# Side-chain chemistry at an antibody interface with a PucR helix-turn-helix protein

An acidic surface poses a particular problem for a binder: its carboxylates are well hydrated, and covering them costs energy unless new partners replace the water. The site considered here, on a PucR C-terminal helix-turn-helix domain-containing protein from Actinomycetes, is largely helical and rich in aspartate and glutamate, interspersed with arginines and nonpolar side chains.

Variants of an antibody Fv are ranked below by the effect of each mutation relative to the current lead. Both the structures and the effects, which are assessed at the interface, are computed rather than measured.

Target sequence: MVAGPVVSDLLAATRSAGAAAAGLKACTAWPDAPRPVLADDLLPERAMAGDPAAREQLVEEIYRPLEEAGSALLETLSVYLEQASSLEGAARMLFVHPNTVRYRLRRVTDVTGWSPSDVRSAFTLRIALILGRLADANILP

Starting Fv: VH: QVQLQESGPGLVKPSETLSLTCTVSGFSVSSYLWHWVRQAPGKGLEWLGVILPDGDTDYNTPFTSRLTISVDTSKNQFSLKLSSVTAADTAVYYCARDRRNRLDHWGQGTLVTVSS VL: EIVLTQSPDFQSVTPKEKVTITCRASQSVARVLHWYQQKPDQSPKLLIKHAKYLESGIPSRFSGSGSGTDFTLTINSLEAEDAATYYCQQSYGPIRTFGQGTKLEIK

Antibody residues are marked HC (heavy chain) or LC (light chain), and unmarked residues belong to the target. Numbering is sequential along each chain.

## 1. LC Arg31His

In the starting design, LC Arg31 of CDR-L1 rests against Glu60 and forms salt bridges with Glu60 and Glu68. Histidine here is predicted to impair binding, so the starting design remains the current lead. The new residue cannot be placed confidently, but a shorter, mostly neutral side chain is probably a poorer partner for these glutamates.

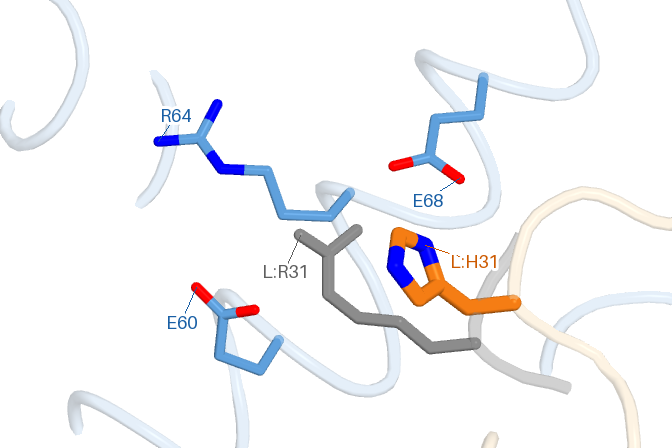
LC Arg31His beside target Glu60, Arg64 and Glu68, with the old side chain in gray, the new one in orange and target residues in blue. Throughout, dashed lines are the polar contacts of just the one model drawn; a bond that most other predictions lack is treated as absent in the text.

## 2. LC Arg96Tyr

This candidate puts tyrosine in place of LC Arg96, a CDR-L3 residue that pairs with Asp110 while lying near the like charge of Arg106. The mutation is predicted to impair binding and is set aside. No reliable geometry emerges, although losing the salt bridge may cost more than relieving the repulsion gains.

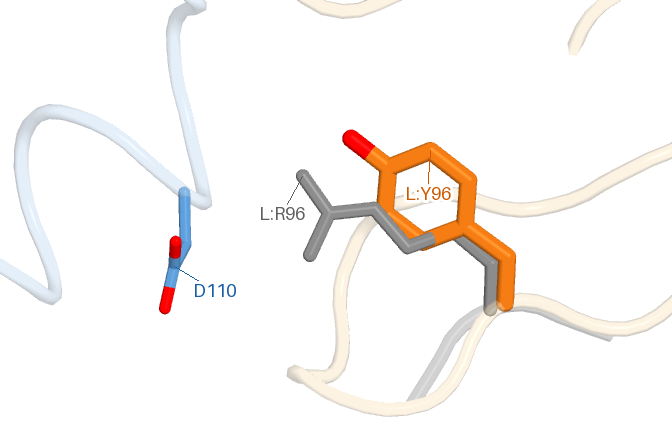
LC Arg96Tyr with target Asp110.

## 3. LC Tyr53Arg

LC Tyr53, in CDR-L2, lies against Gln57 and Glu61. Replacing it with arginine is predicted to improve binding greatly, and this candidate becomes the current lead.

LC Arg53 keeps the contact with Gln57 and forms salt bridges with Asp40 and Glu61. Elsewhere, Glu68 loses its salt bridge with LC Arg31 and gains a hydrogen bond with LC Ser28. The likely source of the benefit is the guanidinium group, whose broad positive charge can serve carboxylates from separate stretches of the target as a neutral ring cannot.

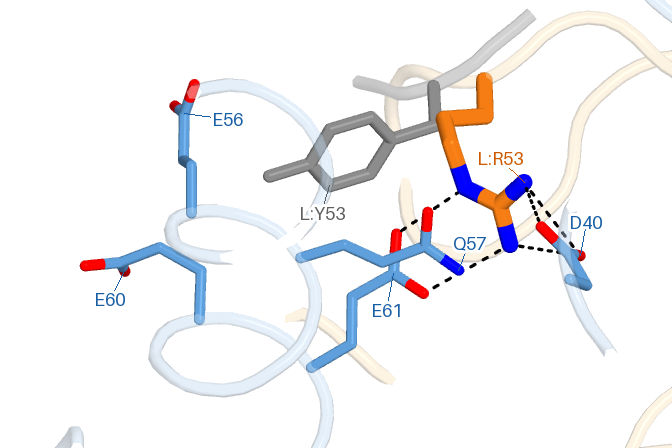
LC Tyr53Arg among target Asp40, Glu56, Gln57, Glu60 and Glu61.

## 4. LC Ser56Met

Methionine replaces LC Ser56, a CDR-L2 residue that only grazes Ala12 and Ala13. Predicted binding is essentially unchanged, and serine stays. The longer side chain reaches Pro5 and Val6, and LC Lys52 gains a salt bridge with Glu56. These contacts may be too peripheral to matter.

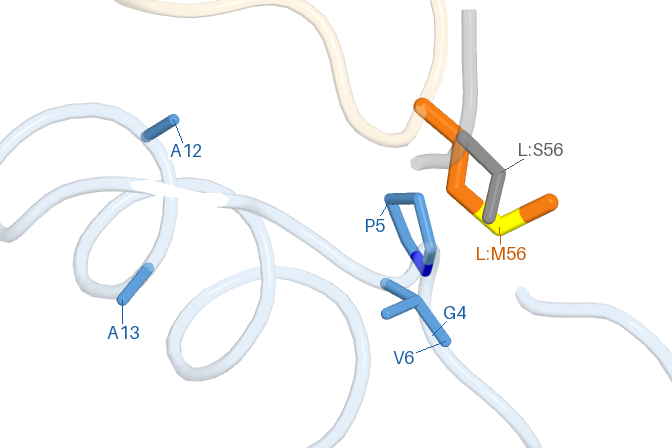
LC Ser56Met near target Gly4, Pro5, Val6, Ala12 and Ala13.

## 5. LC Arg96Tyr

The same mutation as in candidate 2 is now made in the current lead, where LC Arg96 has only marginal contact with Asp110. It is predicted to impair binding severely and is discarded. Again the tyrosine has no dependable placement. The arginine's faint contact does not explain so large a loss, which might reflect longer-range attraction or support for the neighbouring loops.

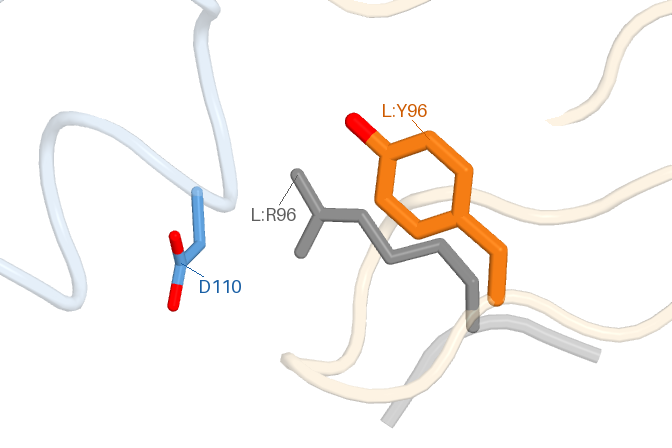
LC Arg96Tyr shown against target Asp110.

## 6. HC Asn101Glu

HC Asn101 of CDR-H3 hydrogen-bonds to the backbone of Asp110 and Val111 and touches Thr112. Changing it to glutamate is predicted to impair binding sharply, so asparagine is retained. The resulting arrangement is uncertain, but chemistry suggests a reason. An amide can donate hydrogen bonds to backbone carbonyls, whereas a carboxylate cannot, and glutamate would also bring negative charge close to Asp110.

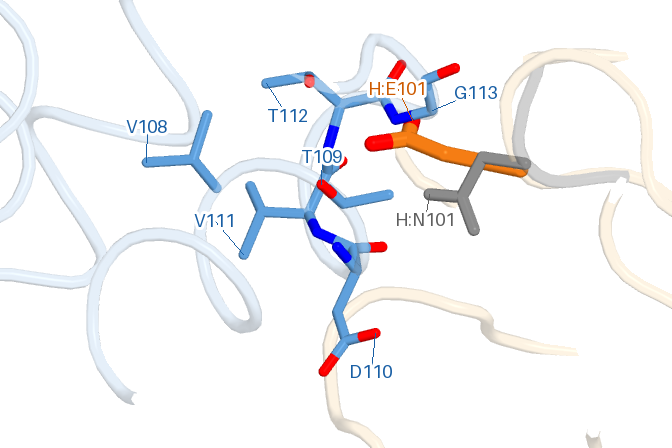
HC Asn101Glu, overlaid on the earlier design's pose, with target residues Val108 to Gly113.

## 7. HC Arg99Tyr

Also in CDR-H3, HC Arg99 leans on Leu38 and forms a salt bridge with Asp41. Tyrosine at this position is predicted to improve binding and is carried forward.

HC Tyr99 lies across Leu38, Asp40 and Asp41 and hydrogen-bonds to Asp41, while LC Lys52 gains a salt bridge with Glu56. The ring probably offers broader packing without abandoning the carboxylate. The old charge may be dispensable because neighbouring HC Arg100 also pairs with Asp41.

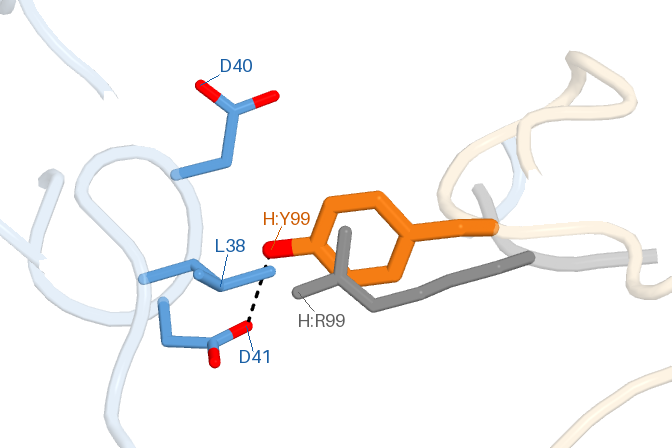
HC Arg99Tyr with target Leu38, Asp40 and Asp41.

## 8. LC Gly93Ser

LC Gly93, in CDR-L3, makes slight contact with Arg107. A serine here is predicted to impair binding, and the current lead stands. Serine scarcely engages Arg107 either, although LC Pro94 now packs against it. The contacts leave the loss unexplained; the loop may prefer a backbone conformation more accessible to glycine.

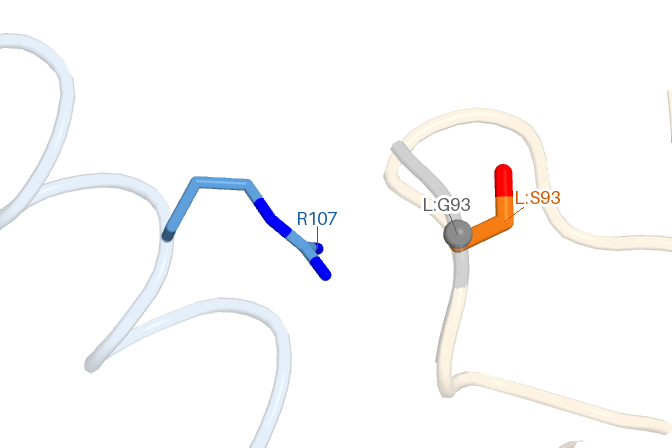
LC Gly93Ser next to target Arg107.

## 9. HC Asp58Tyr

In CDR-H2, HC Asp58 forms a salt bridge with Arg106 but sits near the similarly charged Asp110. Its mutation to tyrosine is predicted to impair binding and is not kept.

The ring settles against Asp110. HC Arg100 and LC Arg96 gain hydrogen bonds to the backbone of Gly113 and Asp110, respectively, while LC Tyr92 loses contact with Val111. The additions apparently fail to make up for this and for the lost pairing with Arg106.

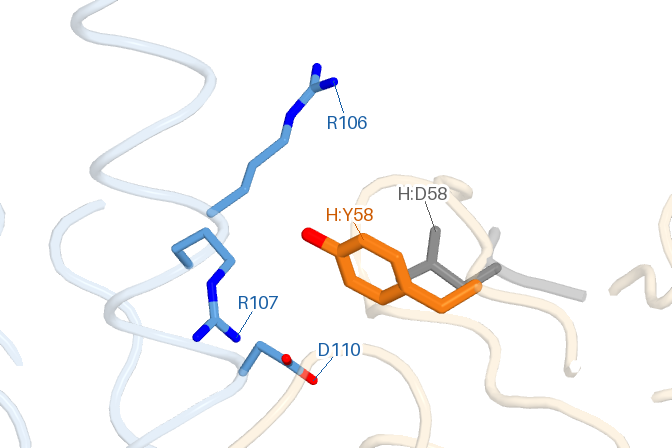
HC Asp58Tyr with target Arg106, Arg107 and Asp110.

## 10. LC Arg31Tyr

In the current lead, LC Arg31 contacts Glu60 and Arg64, engaging Glu60 through both a salt bridge and a hydrogen bond to its backbone. Substituting tyrosine is predicted to impair binding, so arginine remains. Of those contacts, only packing against Glu60 survives, although LC Lys52 now pairs with that glutamate. Together with the histidine result, this suggests that the position suits a long cation better than a ring.

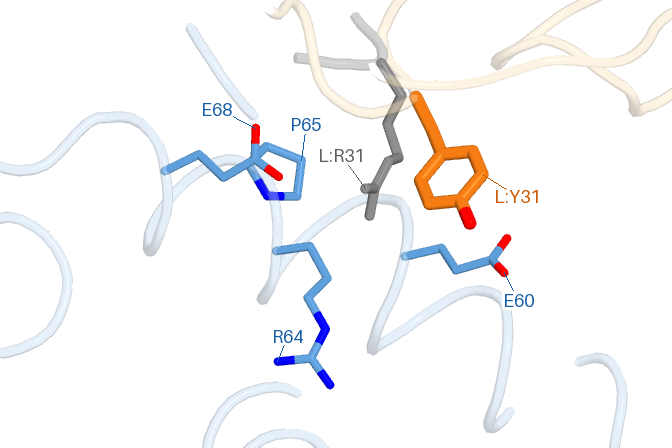
LC Arg31Tyr among target Glu60, Arg64, Pro65 and Glu68.

## 11. LC Ser91Tyr

This candidate enlarges LC Ser91 of CDR-L3, which brushes Asp110 and Val111, to tyrosine. The change is predicted to impair binding and is dropped. The ring hardly meets Asp110, and both LC Ala30 and LC Val32 lose contact with Pro65. Meanwhile, HC Phe27 reaches Pro36 and Leu38, and HC Tyr99 hydrogen-bonds to the Asp41 backbone. The added bulk may redistribute contact at the expense of CDR-L1.

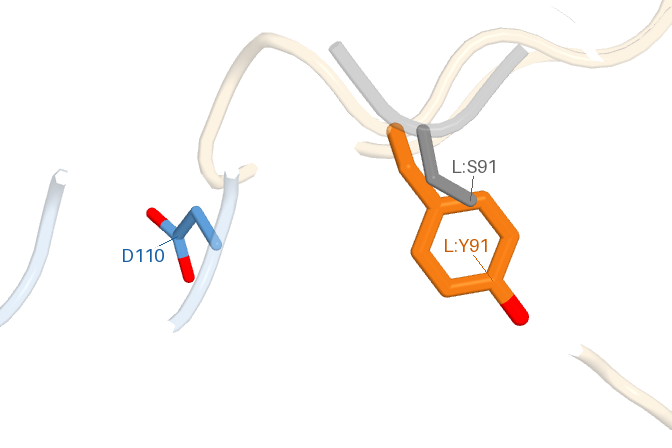
LC Ser91Tyr beside target Asp110.

## 12. LC Ser56Ile

LC Ser56 now hydrogen-bonds to the backbone of Ala12 and Ala13 and rests on Ala13. With isoleucine in its place, predicted binding stays about the same, and the current lead is kept. Isoleucine only skims the two alanines, so the serine's hydrogen bonds seem to contribute little, consistent with the tolerance of methionine.

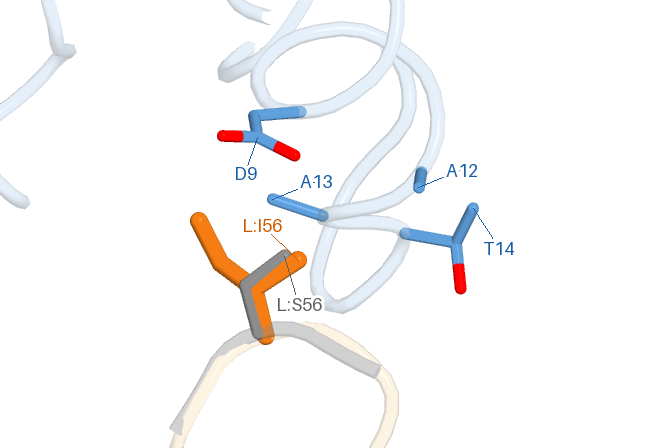
LC Ser56Ile near target Asp9, Ala12, Ala13 and Thr14.

## 13. HC Arg97Asp

Aspartate reverses the charge of HC Arg97, which sits at the base of CDR-H3 and just reaches Leu38. The mutation is predicted to impair binding substantially and is rejected.

HC Asp97 makes no consistent target contact, and the Fv shifts on the site. LC Ala30 and LC Val32 leave Pro65, and LC Lys52 loses its salt bridge with Glu56. HC Phe27 gains contact with Pro36 and Leu38, and HC Arg100 hydrogen-bonds to the Gly113 backbone. The arginine plausibly acts indirectly, by shaping CDR-H3 or complementing the site's negative charge.

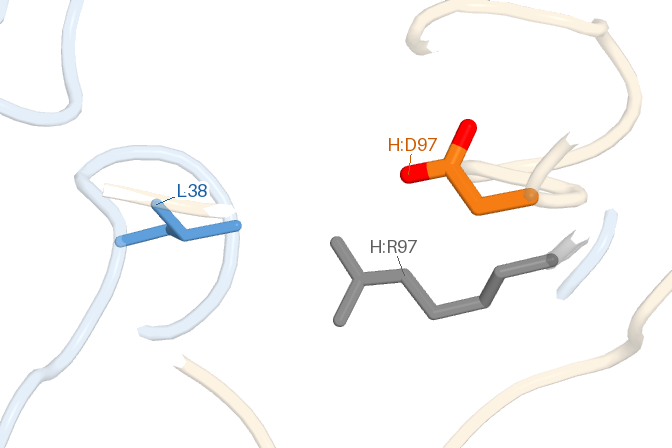
HC Arg97Asp with target Leu38.

## 14. LC Tyr92Phe

LC Tyr92 of CDR-L3 packs against Ala69 and Val111, hydrogen-bonds to the backbone of Glu68 and Ala69, and makes a backbone hydrogen bond to Arg107. Removing its hydroxyl to give phenylalanine is predicted to improve binding, and the mutation is adopted.

LC Phe92 keeps the bond to Arg107 and contacts Pro65 and Glu68 as well as Ala69 and Val111, although LC Lys52 loses its salt bridge with Glu56. This largely nonpolar patch probably accommodates the ring better when there is no hydroxyl to desolvate and position.

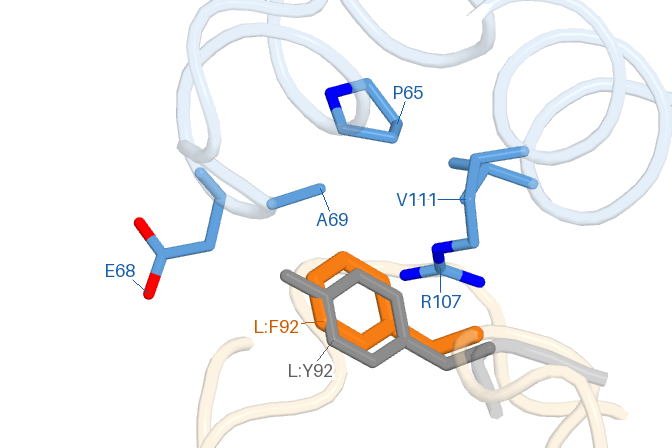
LC Tyr92Phe among target Pro65, Glu68, Ala69, Arg107 and Val111.

## The resulting design and the preferences of the site

The best design overall combines LC Tyr53Arg, HC Arg99Tyr and LC Tyr92Phe. It is predicted to bind far better than the starting Fv, and its interface is modelled with confidence.

Final Fv: VH: QVQLQESGPGLVKPSETLSLTCTVSGFSVSSYLWHWVRQAPGKGLEWLGVILPDGDTDYNTPFTSRLTISVDTSKNQFSLKLSSVTAADTAVYYCARDYRNRLDHWGQGTLVTVSS VL: EIVLTQSPDFQSVTPKEKVTITCRASQSVARVLHWYQQKPDQSPKLLIKHAKRLESGIPSRFSGSGSGTDFTLTINSLEAEDAATYYCQQSFGPIRTFGQGTKLEIK

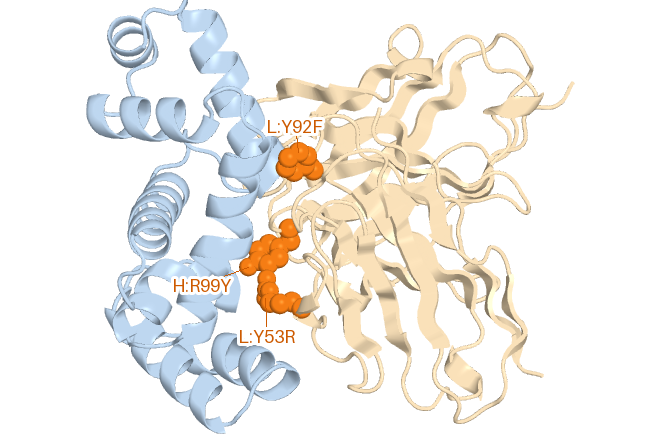
The whole final complex, with the target in pale blue, the binder in pale orange and side chains that differ from the start as orange spheres.

The predictions favor charge matched locally. Arginines at LC 53, HC 100 and HC 102 serve the acidic group of Asp40, Asp41 and Glu61, and arginine is preferred at LC 31, although in the final model it only packs against Glu60. Around Arg106 the preference reverses, with aspartates at HC 56 and HC 58 supplying the countercharge beside HC Leu52.

Neutral side chains carry much of the rest: tyrosine at HC 99, where Leu38 adjoins the carboxylates, phenylalanine at LC 92 against Pro65, Ala69 and Val111, and asparagine at HC 101 facing the target backbone. LC 56 appears tolerant of substitution.

The predictions disfavor acidic residues at HC 97 and HC 101, histidine or tyrosine at LC 31, tyrosine at HC 58, LC 91 or LC 96, and serine at LC 93. They also favor keeping HC Arg97 and LC Arg96, whose sparse direct contacts are a poor guide to the computed cost of replacing them.